The starting design is a helical minibinder of 92 residues, set against a bacterial plasmid stabilization protein.

Target sequence: MKYQIEYSRTAQKTLMKMPRNTAELIRQKIWEVADNPSQARNVKALHHEIAGYRLRVGDWRVFFDLVNGAPRVLAVTAIRSRGGAYK

Starting binder sequence: HESVEELIQEMIERAKARSSNLSPQQKELYNQFRQAVQDFLDFIDKARKSGTPPDERELKRKLNRIGNSFFEFVMALGDYDYKFLEYLLDNL

In silico complex, binder last:
């Protein structure tokens, strides 16, 4: 089941500010999740009231939702580092 | 400032200027951007021919798809200067 990827403006700006090879890796991993979310690795469902998921890519966390409609959308809401590594 | 149509035309020109020697993945992203633009143009043309204003929610959705697909293509290029992309995200 393939999902279309949609980035929030915040997520887009975060990607534009990180090193380019890091952003490329993160985008590639998001594509892999969107291609088949049920088979995705390094994805954890979050226990909060918000229906959401977190993808881990090295020191980075990608927060996203799966919106089942026409089309199916993987909505990236935020991308955050664990901190420290880029200070 | 630039109209939406002027911004889209500039996006087309910038993407086309970078459309030679693309990797298979970059080519797929370029094609997705061009399809998003074509879908928008077809939508506008249908509204003009029917004499009714385009549906605003569909218009916003199609513009968002153009912006996101352009973002994906530009990010895949690796050496693009992001100044226009930042301007676009603020104005589209």

Binder helix 3 lays F71 against target Y7, Q12, L15 and M16, with N64, N68, E72 and M75 making contacts on either side. The following loop hydrogen-bonds through its backbone to target R20. Helix 4 covers target M16 and pairs D90 with target R9 and K13, while L29 in helix 2 rests on target W31. All structures and binding effects here are model predictions, and experiments might show something different.

Q25H/F71L/Y80R/E86A is expected to reduce affinity sharply. The mutant has no reliable docked structure. Leucine would fill less of the target patch under F71, and arginine adds positive charge near target R20, but the four mutations cannot be judged separately.

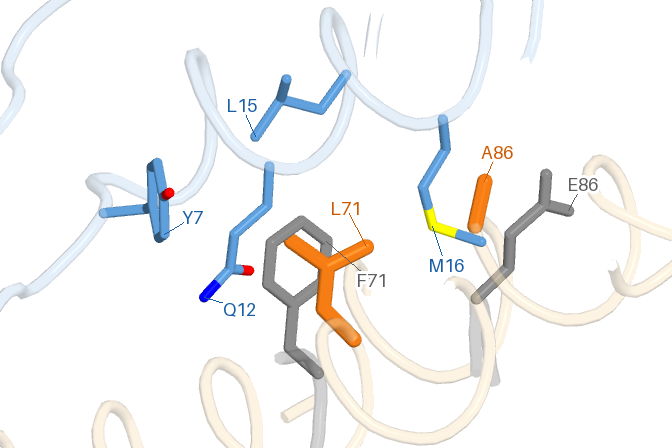
F71L and E86A are shown with target Y7, Q12, L15 and M16, with old side chains gray, new ones orange and target residues blue. The close-ups each come from a single predicted structure, whose polar contacts are dashed; only those that persist from model to model count as bonds in the text.

D79P/Y82L is expected to hurt badly. In helix 4, L82 keeps the tyrosine's contact with target M16 but loses R20, and binder N64 no longer bonds to target E6. Position 79 only grazes R20 either way, though proline may constrain the loop unfavorably.

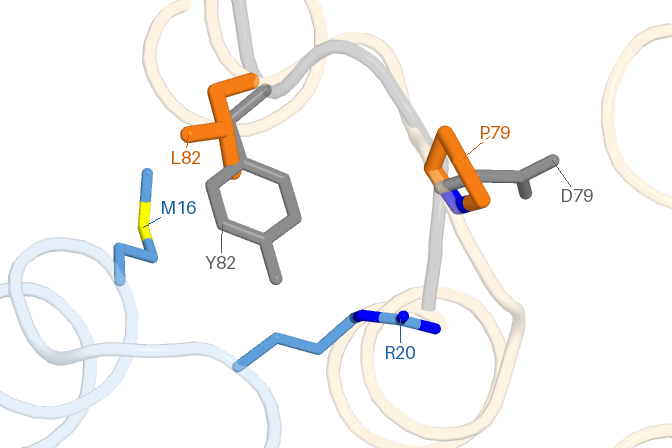
Y82L and D79P appear beside target M16 and R20.

A76V alone is expected to cause a large drop in affinity. The helix 3 alanine just brushes target R27, whereas valine reaches W31. Binder L89 gains target K13, and the N64 bond to target E6 disappears. A branched side chain may fit this helix position poorly, though the contacts do not establish that.

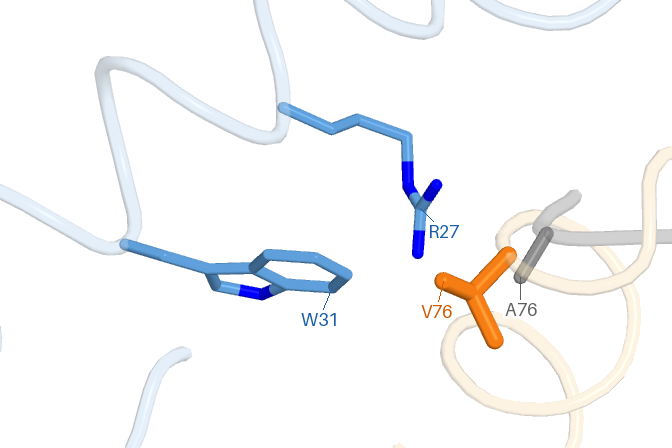
A76V is drawn with target R27 and W31.

F71Y is expected to hurt severely. With just a hydroxyl added, the binder no longer settles into a dependable pose. The site formed by target Y7, Q12, L15 and M16 probably lacks room or a partner for that polar group.

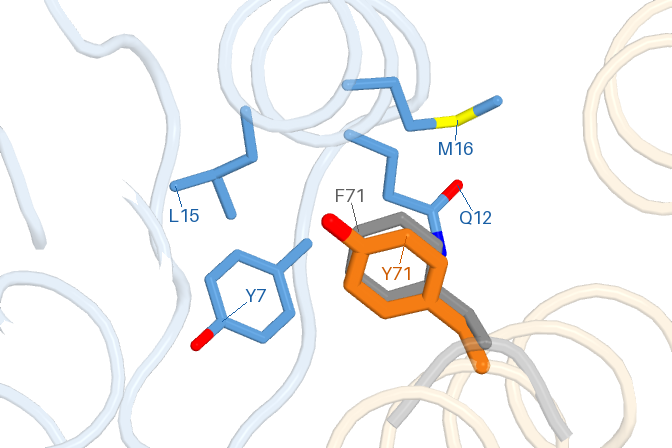
F71Y is shown among target Y7, Q12, L15 and M16.

For F71K/D90Y, affinity is expected to fall steeply. No convincing complex emerges. Lysine would put a charge against nonpolar target L15 and M16, and tyrosine cannot form the aspartate's salt bridges to target R9 and K13. Either could contribute.

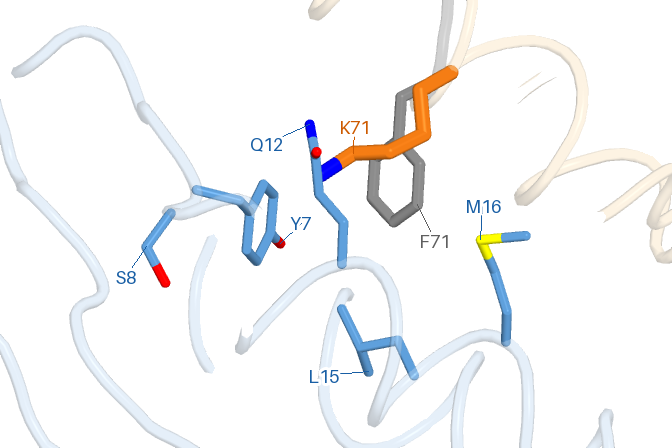
F71K, overlaid on the earlier pose, is shown with target Y7, S8, Q12, L15 and M16.

Q25L/L29V/E86M/D90Y is expected to hurt greatly. Its placement is too uncertain for new contacts to be read. The mutations alter residues near target W31 and M16 and again remove the charge at binder position 90, with no single cause isolated.

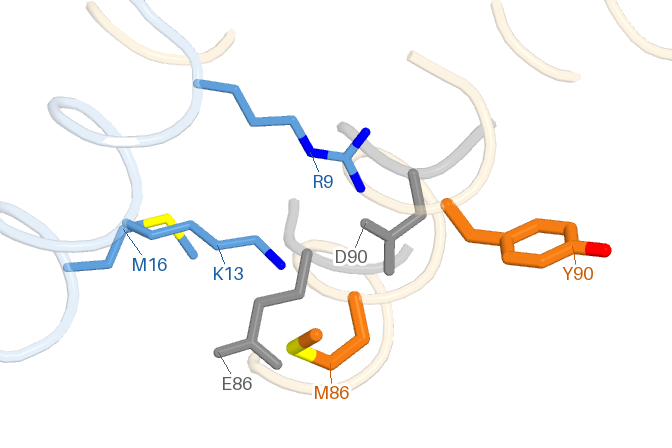
D90Y and E86M, overlaid on the earlier pose, appear with target R9, K13 and M16.

N68Q is expected to enhance affinity, and this mutant becomes the working design. Like asparagine, glutamine lies against target E6 and hydrogen-bonds to the Y7 backbone. The differences are elsewhere: binder R65 meets target Q4, L89 meets target K13, and E72 shifts its packing from target Y7 to W31. The longer amide may let helix 3 sit a little differently along the target strand.

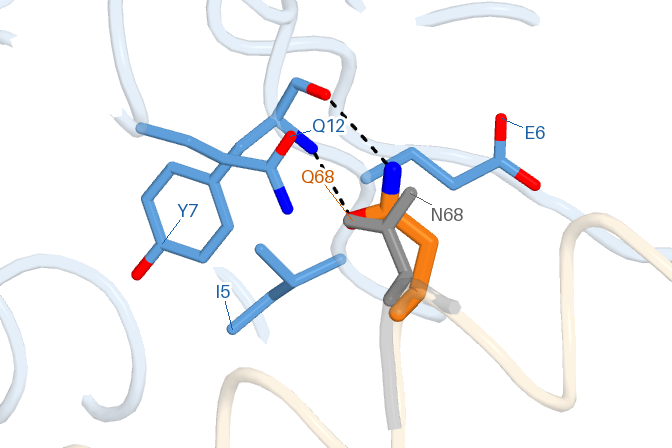
N68Q is drawn beside target I5, E6, Y7 and Q12.

L89I is expected to leave affinity about the same, so leucine stays. In helix 4, isoleucine keeps target Q12 and M16, trades a backbone hydrogen bond to R9 for packing, and loses K13. Binder Y82 also leaves target R20. This site seems to accept either aliphatic shape.

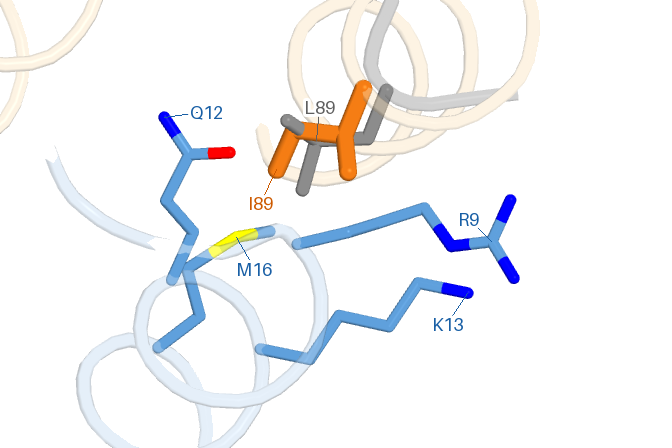
L89I is shown with target R9, Q12, K13 and M16.

R65V is expected to reduce affinity. The helix 3 arginine rests on target Q4, while valine makes no lasting contact, and binder D90 loses its salt bridge to target K13. Valine's shorter reach or weaker preference for helices could be responsible.

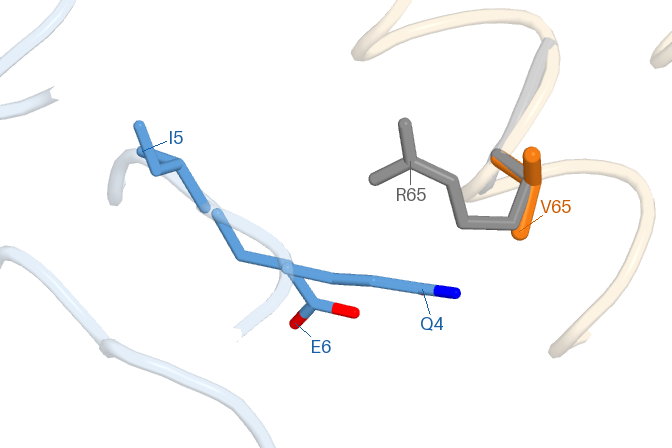
R65V appears near target Q4, I5 and E6.

L29I/Y80F/E86K/L89N is expected to hurt considerably. The binder finds no well-defined position. Lysine brings positive charge toward a target helix already carrying R9 and K13, and asparagine removes nonpolar bulk from beside it. Both are plausible costs, but neither is tested alone.

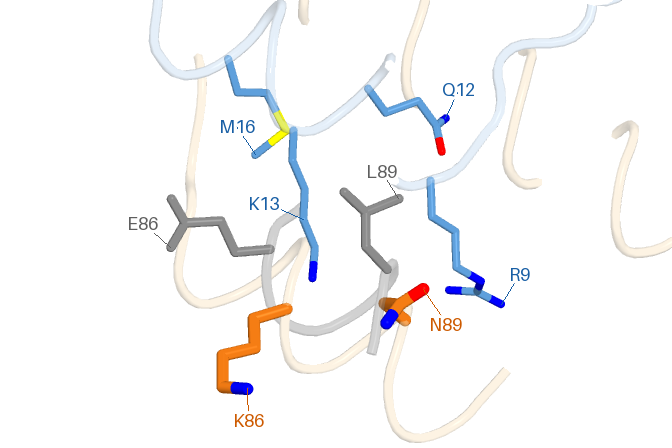
L89N and E86K, overlaid on the earlier pose, are drawn with target R9, Q12, K13 and M16.

Q25L is expected to make little difference and is not kept. Glutamine and leucine both lie against target W31 from helix 2, suggesting that either carbon chain can cover the ring.

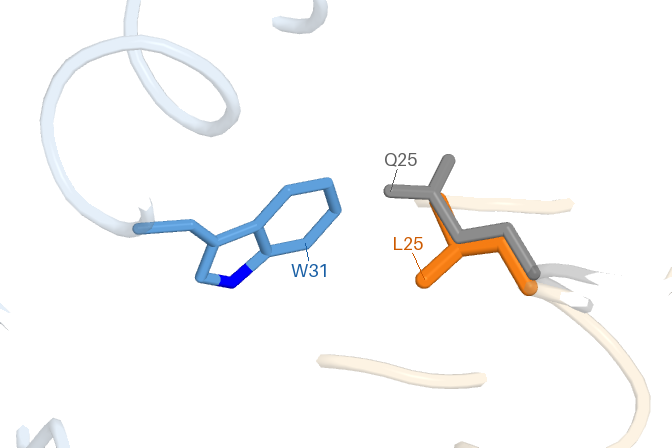
Q25L is shown next to target W31.

E72N/E86N is expected to help, and both mutations enter the working design. In helix 3, E72 forms a salt bridge with target R27 and bonds to W31, whereas N72 hydrogen-bonds to the backbone of target I5. Binder Q25 now bonds to target R27 and Q28, and R65 leaves target Q4. In helix 4, N86 still touches target M16. An extra link to the strand may outweigh the lost salt bridge, although the two mutations share the result.

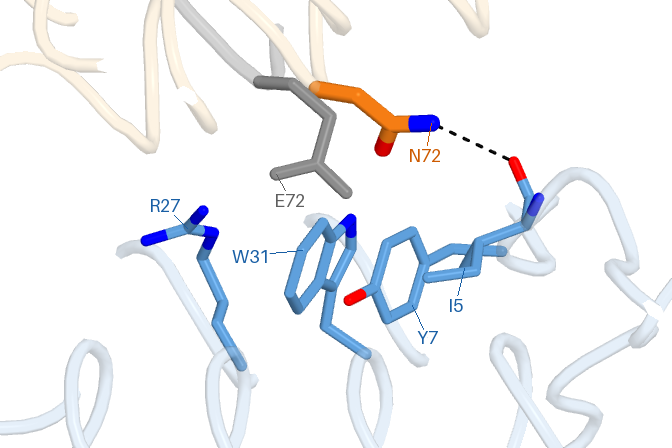
E72N is drawn with target I5, Y7, R27 and W31.

With Y80F/Y82D, affinity is expected to hold roughly steady, and the working design is unchanged. F80 exchanges the loop's backbone bond to target R20 for packing along R20, A23 and E24. D82 scarcely reaches target M16, and binder M75 loses target L15 and R27. The gains and losses may cancel.

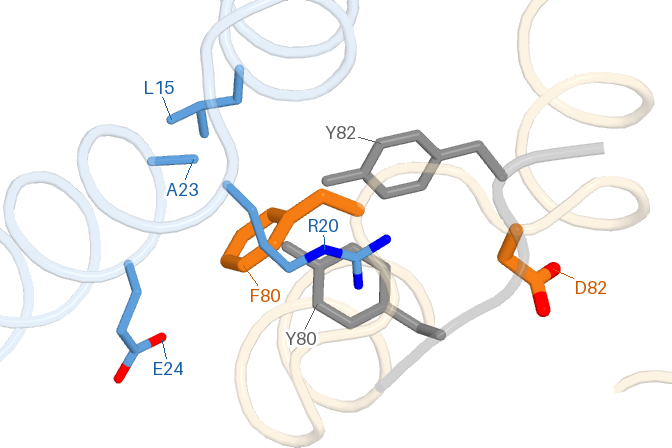
Y80F and Y82D appear with target L15, R20, A23 and E24, with the old binder overlaid on the new pose.

N72T/D79N is expected to reduce affinity drastically. No trustworthy pose remains. Threonine may be too short to reach the target I5 backbone as asparagine does, and D79N removes a negative charge near target R20. Their effects cannot be separated.

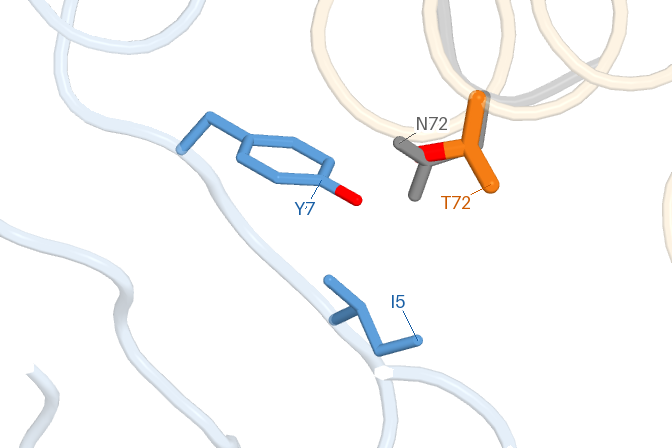
N72T, overlaid on the earlier pose, is shown with target I5 and Y7.

F40Y/L63E/Y80F/L88V is expected to enhance affinity, and all four mutations are carried forward. Positions 40, 63 and 88, in helices 2, 3 and 4, have no persistent target contact before or after. F80 keeps the backbone bond to target R20, while binder N64 and M75 lose their bonds to target E6 and R27. These contacts do not explain the gain, which may arise within the binder's own fold.

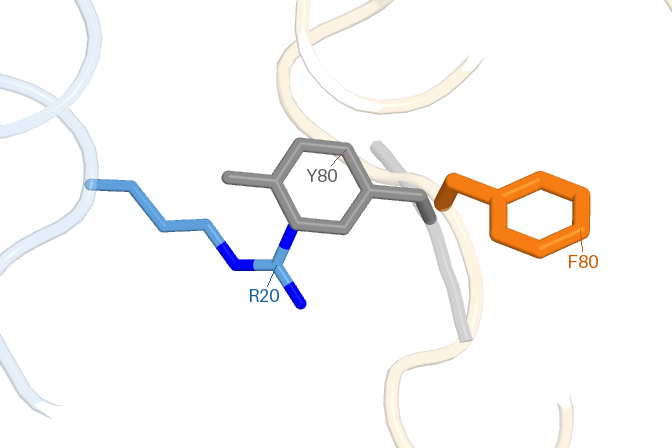
Y80F is drawn beside target R20.

Y82E/L89I is expected to be about neutral and is set aside. I89 reproduces the leucine's contacts with target R9, Q12 and K13. E82 gives up most of the tyrosine's contact with target M16 and R20, and binder F80 loses its bond to R20. A ring at position 82 therefore seems dispensable.

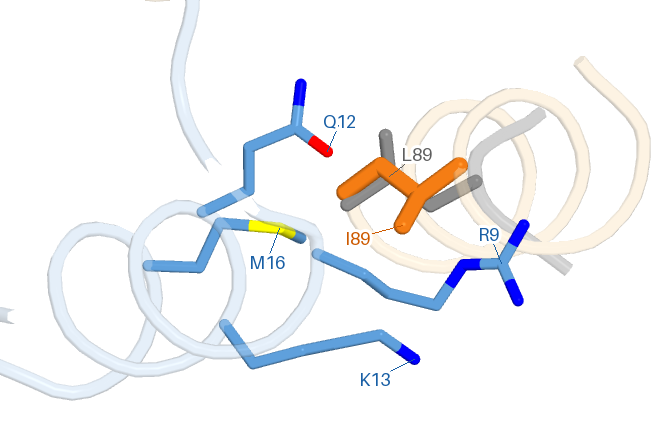
L89I appears with target R9, Q12, K13 and M16.

The reversion Q68N is expected to have little effect, so glutamine remains. Both amides touch target E6 and bond to the Y7 backbone, and binder Q32, N72 and M75 gain packing on target Q4, Y7 and R27, respectively. The earlier advantage of glutamine apparently depends on the surrounding sequence.

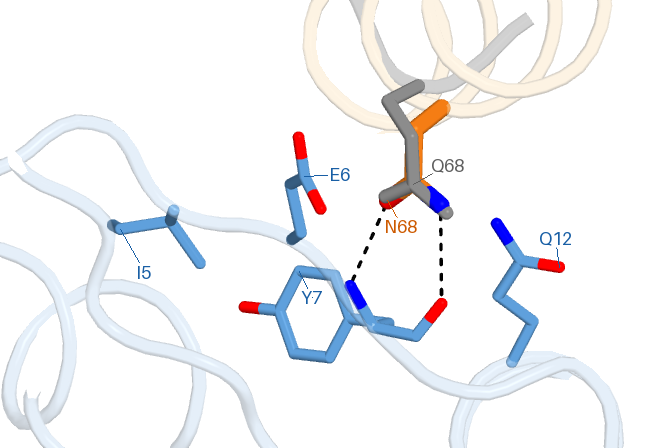
Q68N is shown with target I5, E6, Y7 and Q12.

Q25T/L29V is expected to hurt. Both shorter residues still touch target W31, but T25 lacks the glutamine's hydrogen bonds to target R27 and Q28, and binder M75 slips off target M16. Lost reach, or two beta-branched residues in helix 2, may account for it.

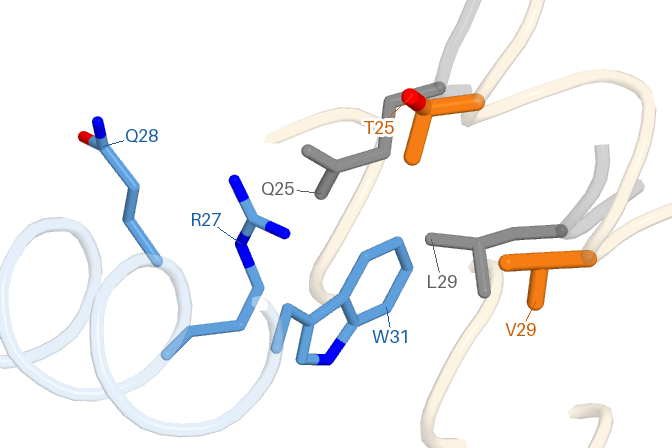
Q25T and L29V are drawn with target R27, Q28 and W31.

The best design overall carries F40Y/L63E/N68Q/E72N/Y80F/E86N/L88V. It is predicted to bind far better than the start, with a confidently modelled interface.

Final binder sequence: HESVEELIQEMIERAKARSSNLSPQQKELYNQFRQAVQDYLDFIDKARKSGTPPDERELKRKENRIGQSFFNFVMALGDFDYKFLNYVLDNL

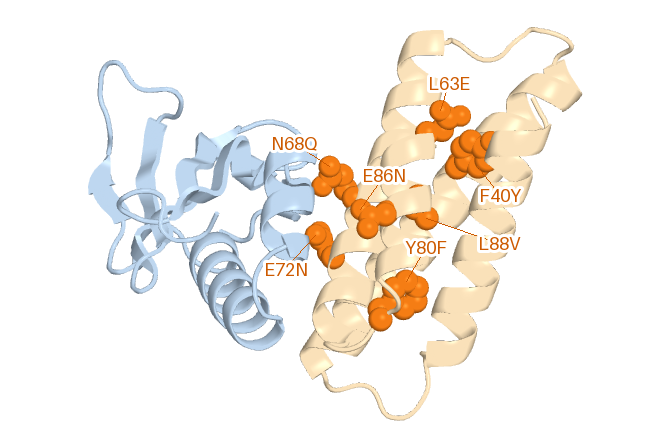
The final complex is shown with the target pale blue, the binder pale orange and the side chains that differ from the start as orange spheres.

For this target, the predictions favor phenylalanine at binder position 71, seated among target Y7, Q12, L15 and M16, with M75 and L85 adding nonpolar cover. Along the target strand, they favor amides that can bond to backbone: glutamine or asparagine at 68 and asparagine at 72. Binder Q25, E28 and L29 surround target W31, with Q25 also bonding to target R27 and Q28, and E28 pairing with target K2.

The loop holds target R20 through its backbone at binder positions 78 and 80. In helix 4, the favored arrangement is leucine or isoleucine at 89, with N86 and D90 engaging target K13, while position 82 tolerates acidic replacements.

The clearest things to avoid are tyrosine at binder position 71 and valine at 65 or 76, each expected to hurt on its own. Replacing D79, L29 or D90 also calls for caution, although those changes fare poorly only as parts of combined mutants and are never tested alone.